Mutating a minibinder against a Janthinobacterium DUF3168 protein

The surface this minibinder covers is a stretch of β-strands and their neighboring loops on a DUF3168 domain-containing protein from an unclassified Janthinobacterium. It mixes aromatic and aliphatic side chains with polar and charged ones. All structures and binding effects here are computed, not measured.

Target: MSQTKIRAALESALASIKPGIDTAYQNIAYKPVTDKEYQAAYFLPAPPDNRSMGDGSRQERGIFQVNLMYPKGKGTAAAGARAELIQSLFRRGASFAKDDITVQIERTPEISDGREDEDRWFVPVKIRWFCNL

Starting binder: SELAAAMGPDYAEFRELYREVSGDPEFDEDLAIQYFQAAPEHRSPRTRRRIERFLRQIERVEARRR

Predicted structure:
Amino acid sequence: MSQTKIRAALESALASIKPGIDTAYQNIAYKPVTDKEYQAAYFLPAPPDNRSMGDGSRQERGIFQVNLMYPKGKGTAAAGARAELIQSLFRRGASFAKDDITVQIERTPEISDGREDEDRWFVPVKIRWFCNL
Amino acid sequence: SELAAAMGPDYAEFRELYREVSGDPEFDEDLAIQYFQAAPEHRSPRTRRRIERFLRQIERVEARRR
């Protein structure tokens, strides 16, 4: 399935960033640890576009959202630096291969302003991707 | 949309909650549904309860589409 390969390409790329941090993936249990940062990754494919491409080729598109969850009250620099590492890896035009497909990054990832969410400093990062099949 | 009809006054709150919890300044209903279905298990208890309030309405509408 193309979406399985696309997810794998994006998650592997995220996991390649050094140094690593705990990552919560969809449908995998993760319990946050007090005072330890983590990121949550969400693969959000767009619905299929059945009107495009009369020749049988198609394009998959969507969002790969990374929510940075840092300890509250420790300043903004650590989460900001991580967000910039993500933005640099997933720069516009970057490509990530898996098996027979290549996922490309459509736009510079959007880093939204940080905000408090109970005990966390939350920084969302939105990565727009596409894959021509 | 059918979801907007089903939620009635709650739809505006659903849209604003999506923007708040996703950080997305825009709103696309299909993306917001996917996000709400994926996101709750890694959010604070308060945020999770806010998302889950809308999940029941979303799931009801999606059950009818199946």

Each variant is made from the best design so far, the template, and compared with it. Mutations are always in the binder.

1. For the starting binder, V21→T + E41→R is predicted to help binding. The starting sequence cannot be reliably placed on the target, so there are no old contacts to compare. T21 now grazes target F122, and R41 brushes target I28, A29 and Y30. These light contacts do not show which mutation matters. The variant becomes the template.

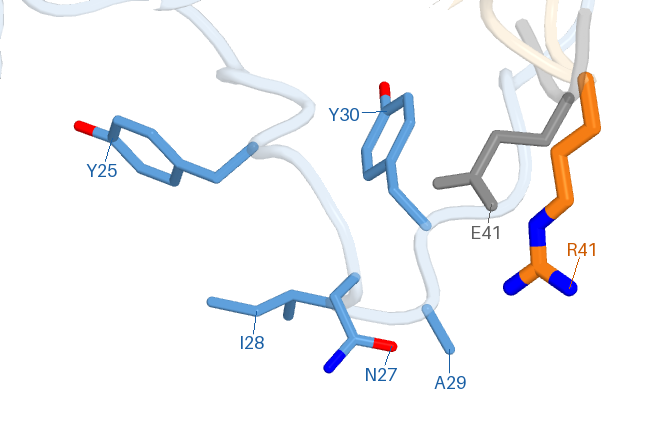
E41→R near target I28, A29 and Y30, with the old side chain gray, the new one orange and target residues blue. The close-ups each come from a single predicted structure, whose polar contacts are dashed; a bond that most other predictions lack is treated as absent in the text.

2. With F27→L + L31→I + Q37→R + R43→F, the template is outperformed as a predicted binder, and all four are carried forward. F43 gives up arginine's salt bridge to target D117 but stays against target F122, a plausible aromatic pairing. I31 keeps target L44 and trades target I63 for A46. Positions 27 and 37 make no lasting contact. Elsewhere, binder A38 settles against target Q26 and Y42, and binder D24 against target K126.

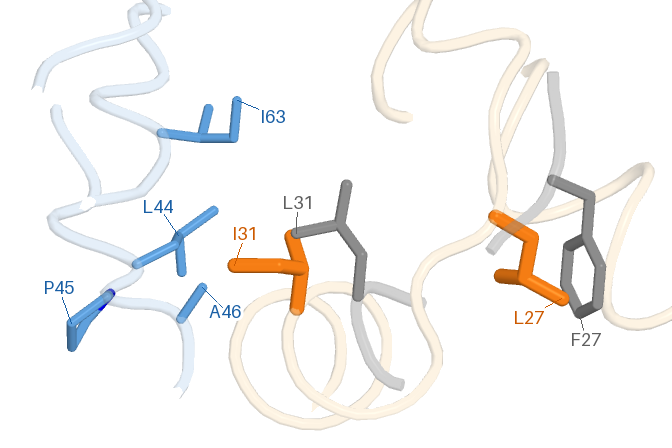
L31→I and F27→L, with target L44, P45, A46 and I63.

3. When D24→L + E26→D is introduced, the modelled complex is weaker. D26 preserves the salt bridge to target R128. L24 lies against target E110 and K126 but cannot pair with the lysine's charge as aspartate does, which may be the cost. The template stays.

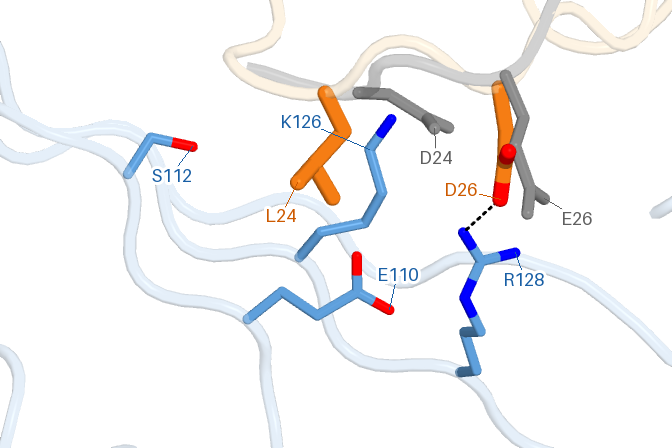
D24→L and E26→D, with target E110, K126 and R128.

4. What E20→Q + G23→A does to predicted binding is weaken it greatly. Q20 exchanges a salt bridge with target R115 for a backbone hydrogen bond. A23 presses on target E110, P124, V125 and K126, while glycine's backbone hydrogen bond to target S112 disappears, as does the one from binder S22 to target Q65. Even a methyl group may displace this loop.

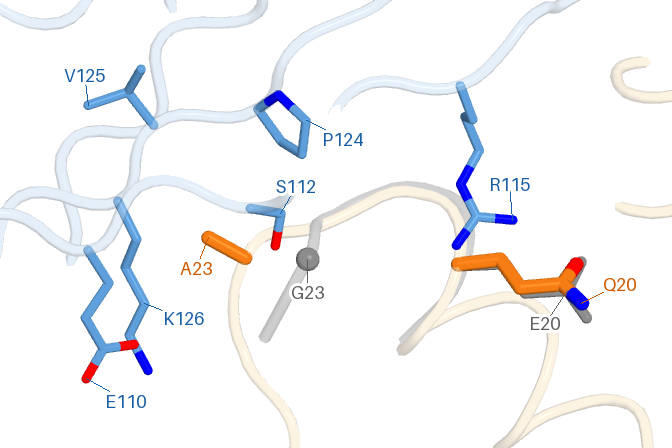
G23→A and E20→Q, with target S112, R115, P124 and K126.

5. For the binder carrying E26→L + R41→K, the computed association is on par with the template, which is retained. L26 loses the salt bridge to target R128, and K41 only skims the loop where arginine hydrogen-bonds to the backbone of target Y25 and I28. Either these contacts are dispensable, or new hydrogen bonds elsewhere, such as binder H42 to target Y42, compensate.

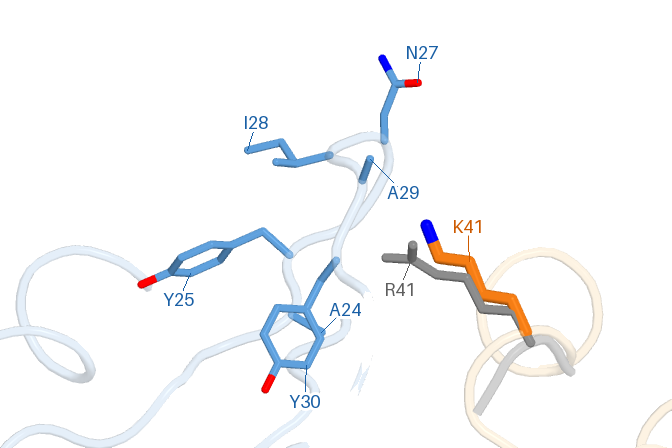
R41→K beside target Y25, N27 and I28.

6. Predicted binding after D24→W + S44→Y: sharply reduced. W24 spreads over target Q65, E110 and P124 through K126 but forfeits the K126 salt bridge. Y44 reaches target D119 with a hydrogen bond and loses serine's hydrogen bonds to target D117. Covering more surface apparently does not repay the lost polar pairings.

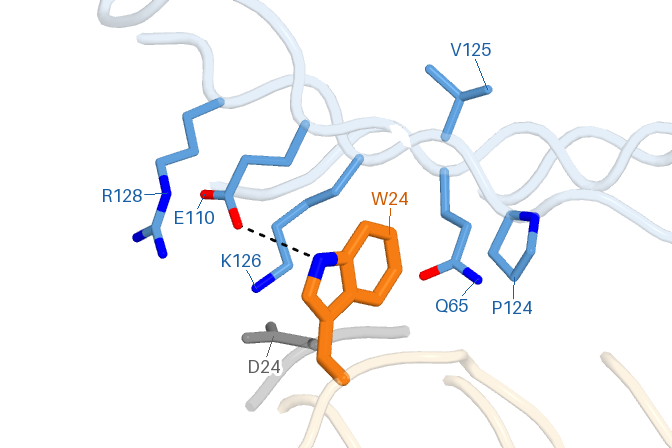
D24→W among target Q65, E110, P124 and K126.

7. For this binder, S22→A + G23→K is expected to hinder binding severely. In the template, these positions make backbone hydrogen bonds to target Q65 and S112, respectively, whereas the variant has no dependable placement at all. A long lysine may not fit where glycine sits, though the S22 mutation could also contribute.

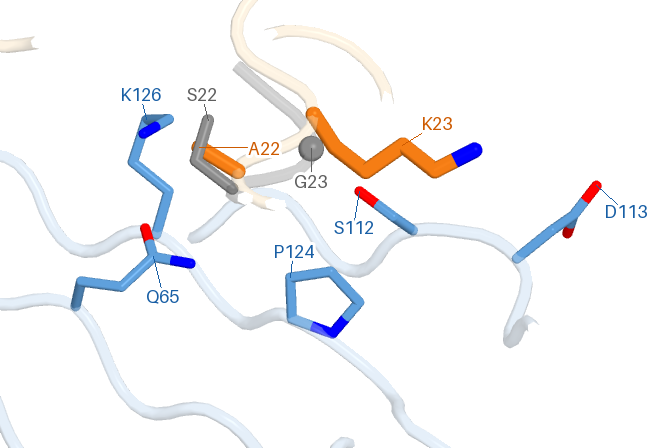
G23→K and S22→A, with target Q65, S112, P124 and K126.

8. If P40→A + E62→L goes ahead, the template is surpassed in predicted binding, so this variant replaces it. Neither position holds a steady target contact before or after. Nearby, binder H42 moves from target Y38 to Y42, packing and hydrogen-bonding there. Removing a proline may let helix 3 sit differently, but the contacts do not establish the cause.

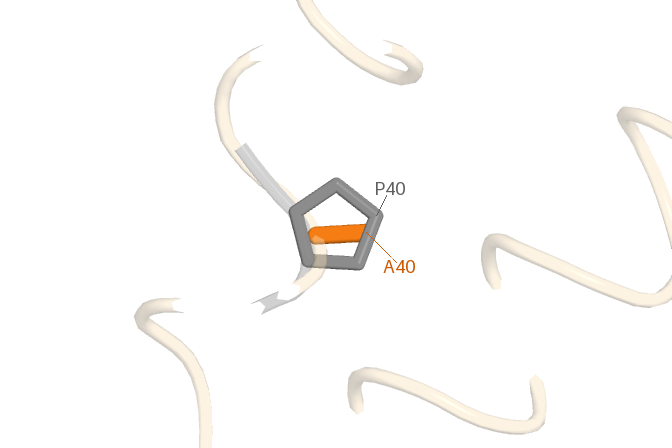
P40→A, with no target residue close enough to be drawn.

9. When D30→Y + Q34→D + A38→E + P45→A is introduced, the predicted complex is much weaker. Y30 adds target A46 to its contact with P47, E38 gains a hydrogen bond to target Q26, and position 45 still just grazes target E118. However, the shorter D34 loses glutamine's hydrogen bond to the backbone of target P45. Placing two new carboxylates near target L44 and Y42 may also be costly.

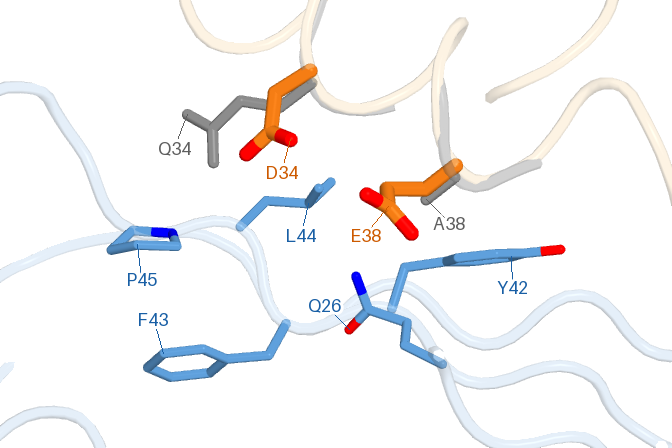
A38→E and Q34→D, with target Q26, Y42, L44 and P45.

10. In the model, E20→R + D24→E + I31→V + S44→T weakens binding greatly. R20 keeps the backbone hydrogen bond to target R115, and T44 keeps the bonds to target D117 while adding one to E118. The longer E24 shifts its salt bridge from target K126 to R128 and approaches the like charge of target E110. The smaller V31 hardly reaches target L44. These last two mutations are the likeliest culprits.

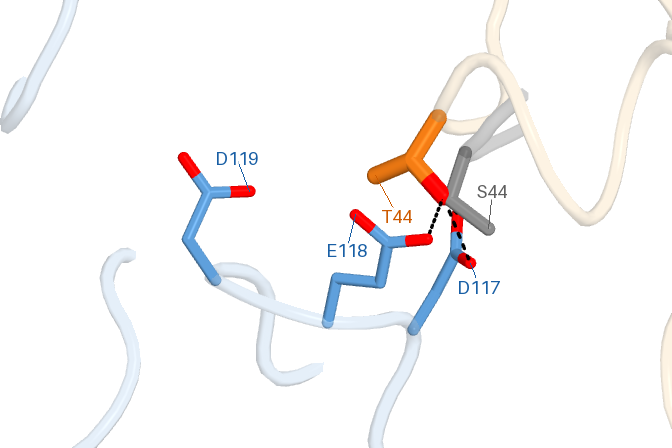
S44→T beside target D117, E118 and D119.

11. With Q34→N + A39→R + F43→V + P45→A, predicted association is strongly disfavored relative to the template. No reliable bound arrangement emerges. In the template, Q34 lies on target L44, A39 on target Y42, and F43 on target D117 and F122. Shortening two of these side chains and enlarging the third may disrupt the fit, but their effects cannot be separated.

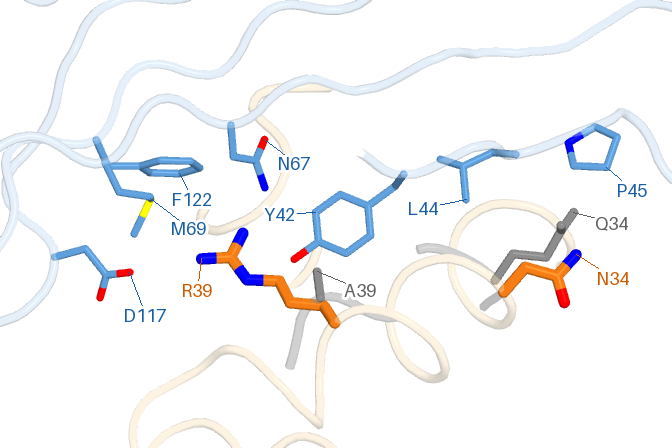
A39→R and Q34→N, with target Y42, L44, P45 and F122.

12. Computed binding after A39→M + P45→R: greatly reduced. M39 still rests on target Y42, while R45 loses proline's faint touch on target E118. Elsewhere, binder Q34 comes off target L44, and binder H42 picks up target Y38. A bulkier residue at 39 may lever helix 3 out of place, or the proline may help shape the start of helix 4.

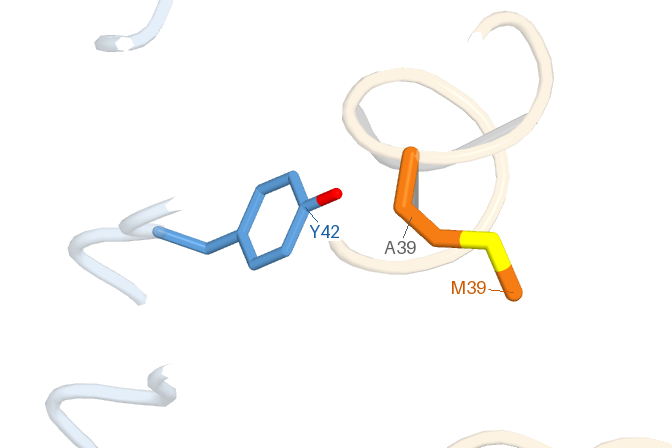
A39→M against target Y42.

13. For this binder, E20→R + R41→Y is predicted to be about binding-neutral, and the template stays. Reversing the charge at 20 preserves the backbone hydrogen bond to target R115, which needs no particular side chain. Y41 drops arginine's bond to the backbone of target Y25. As in variant 5, R41 looks replaceable.

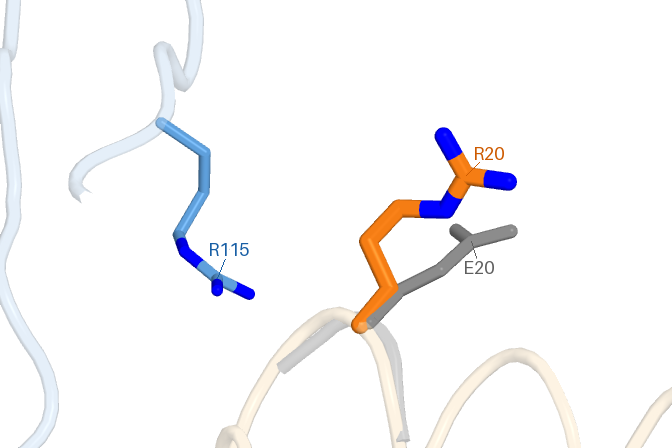
E20→R beside target R115.

14. If Q34→H + A38→I goes ahead, the template remains the better predicted binder. H34 stays on target L44 but, like aspartate earlier, fails to bond to the backbone of target P45. I38 meets the same target residues as alanine, Q26 and Y42, so its extra bulk finds no new partner.

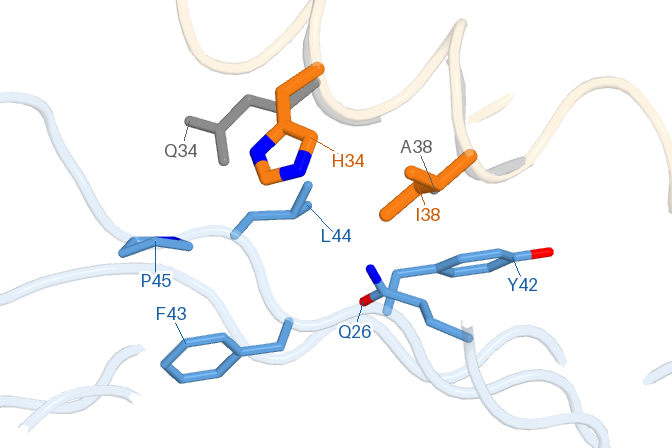
Q34→H and A38→I, with target Q26, Y42, L44 and P45.

15. When E20→F + V61→I is introduced, the modelled complex is tighter, and this variant becomes the template. F20 retains the backbone hydrogen bond to target R115 and adds packing against R115 and target F122. An aromatic ring suits both an arginine's flat, charged end and another ring. Position 61 has no steady contact either way, making F20 the likelier contributor, though it is not tested alone.

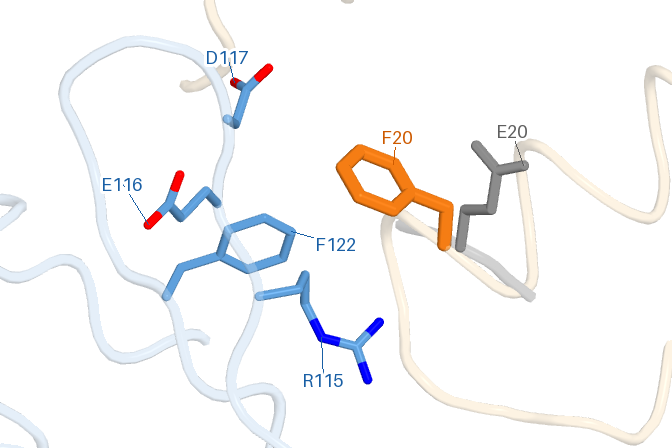
E20→F near target R115, D117 and F122.

16. What G23→M + E26→D does to expected binding is weaken it severely. M23 lies against target S112, R115 and P124 but loses glycine's backbone hydrogen bond to S112. D26 this time misses target R128. Since variant 5 loses that salt bridge without a net penalty, the glycine replacement is the stronger suspect.

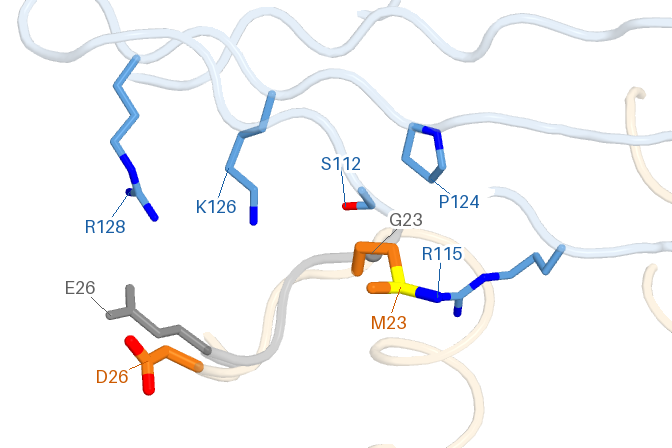
G23→M and E26→D, with target S112, R115, P124 and R128.

17. For the binder carrying Y35→K + A38→K, modelled association is heavily disfavored. K35 keeps target L44 and Q65, and hydrogen-bonds to the latter, but loses tyrosine's packing on target Y42 and its bond to target N67. K38 gains a bond to the backbone of target F43, while binder H42 loses its bond to target Y42. This partly hydrophobic patch probably accommodates two lysines poorly.

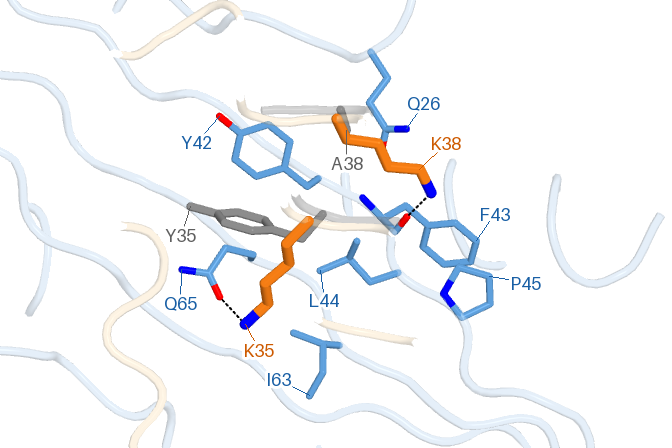
Y35→K and A38→K, with target Q26, Y42, L44 and Q65.

18. Predicted binding after E26→Q + F43→Y: reduced. Q26 loses the salt bridge to target R128. Y43 keeps phenylalanine's packing on target D117 and F122 and adds a hydrogen bond to target N67, while binder H42 loses a backbone bond to target Y38. The hydroxyl may cost more to bury than it returns, but the contacts leave the cause open.

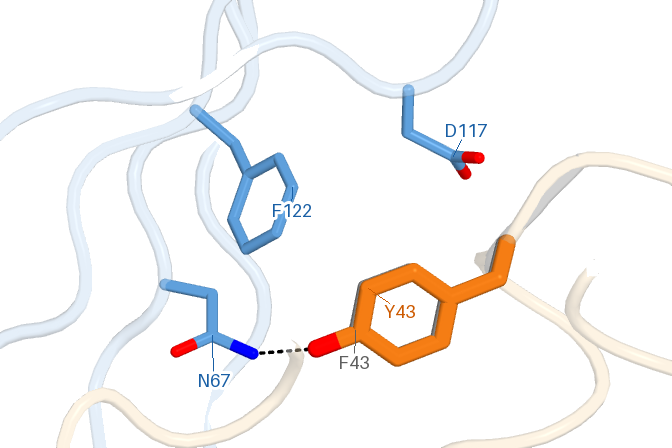
F43→Y among target N67, D117 and F122.

The best design overall is variant 15, which combines its own mutations with those of variants 1, 2 and 8. Its predicted binding is far better than that of the starting sequence, and its interface is modelled with confidence.

Final binder: SELAAAMGPDYAEFRELYRFTSGDPELDEDIAIQYFRAAARHFSPRTRRRIERFLRQIERILARRR

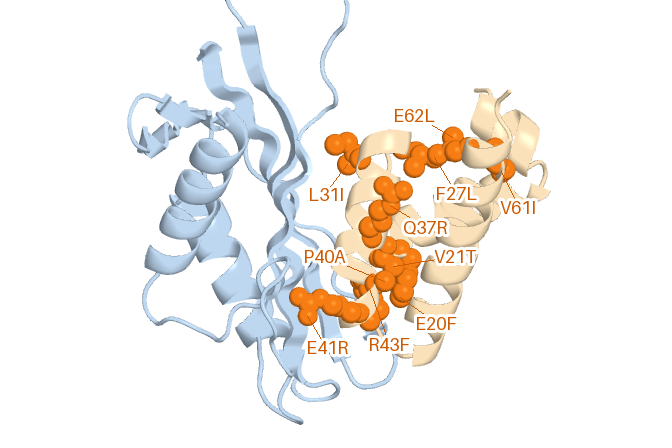
The final complex, with the target pale blue, the binder pale orange and side chains that differ from the start as orange spheres.

Because mutations always arrive in groups, what this target wants at each position is an inference. Across target Y42 and L44, the predictions favor a close-fitting helix 3: hydrophobic I31, Q34 reaching the backbone of target P45, aromatic Y35 bonding to target N67, small alanines at 38 and 39, and H42 against target Y42. At target F122, they favor phenylalanines at binder positions 20 and 43.

The polar anchors are the backbone bonds of binder S22 and G23 to target Q65 and S112, a short acidic side chain at 24 for target K126, and binder S44 and T47 bonding to target D117. Binder positions 26 and 41 appear more forgiving. The predictions argue against any side chain at 23, bulk or charge at 38 and 39, and giving up well-placed polar bonds at 24, 34 or 44 merely to cover more surface.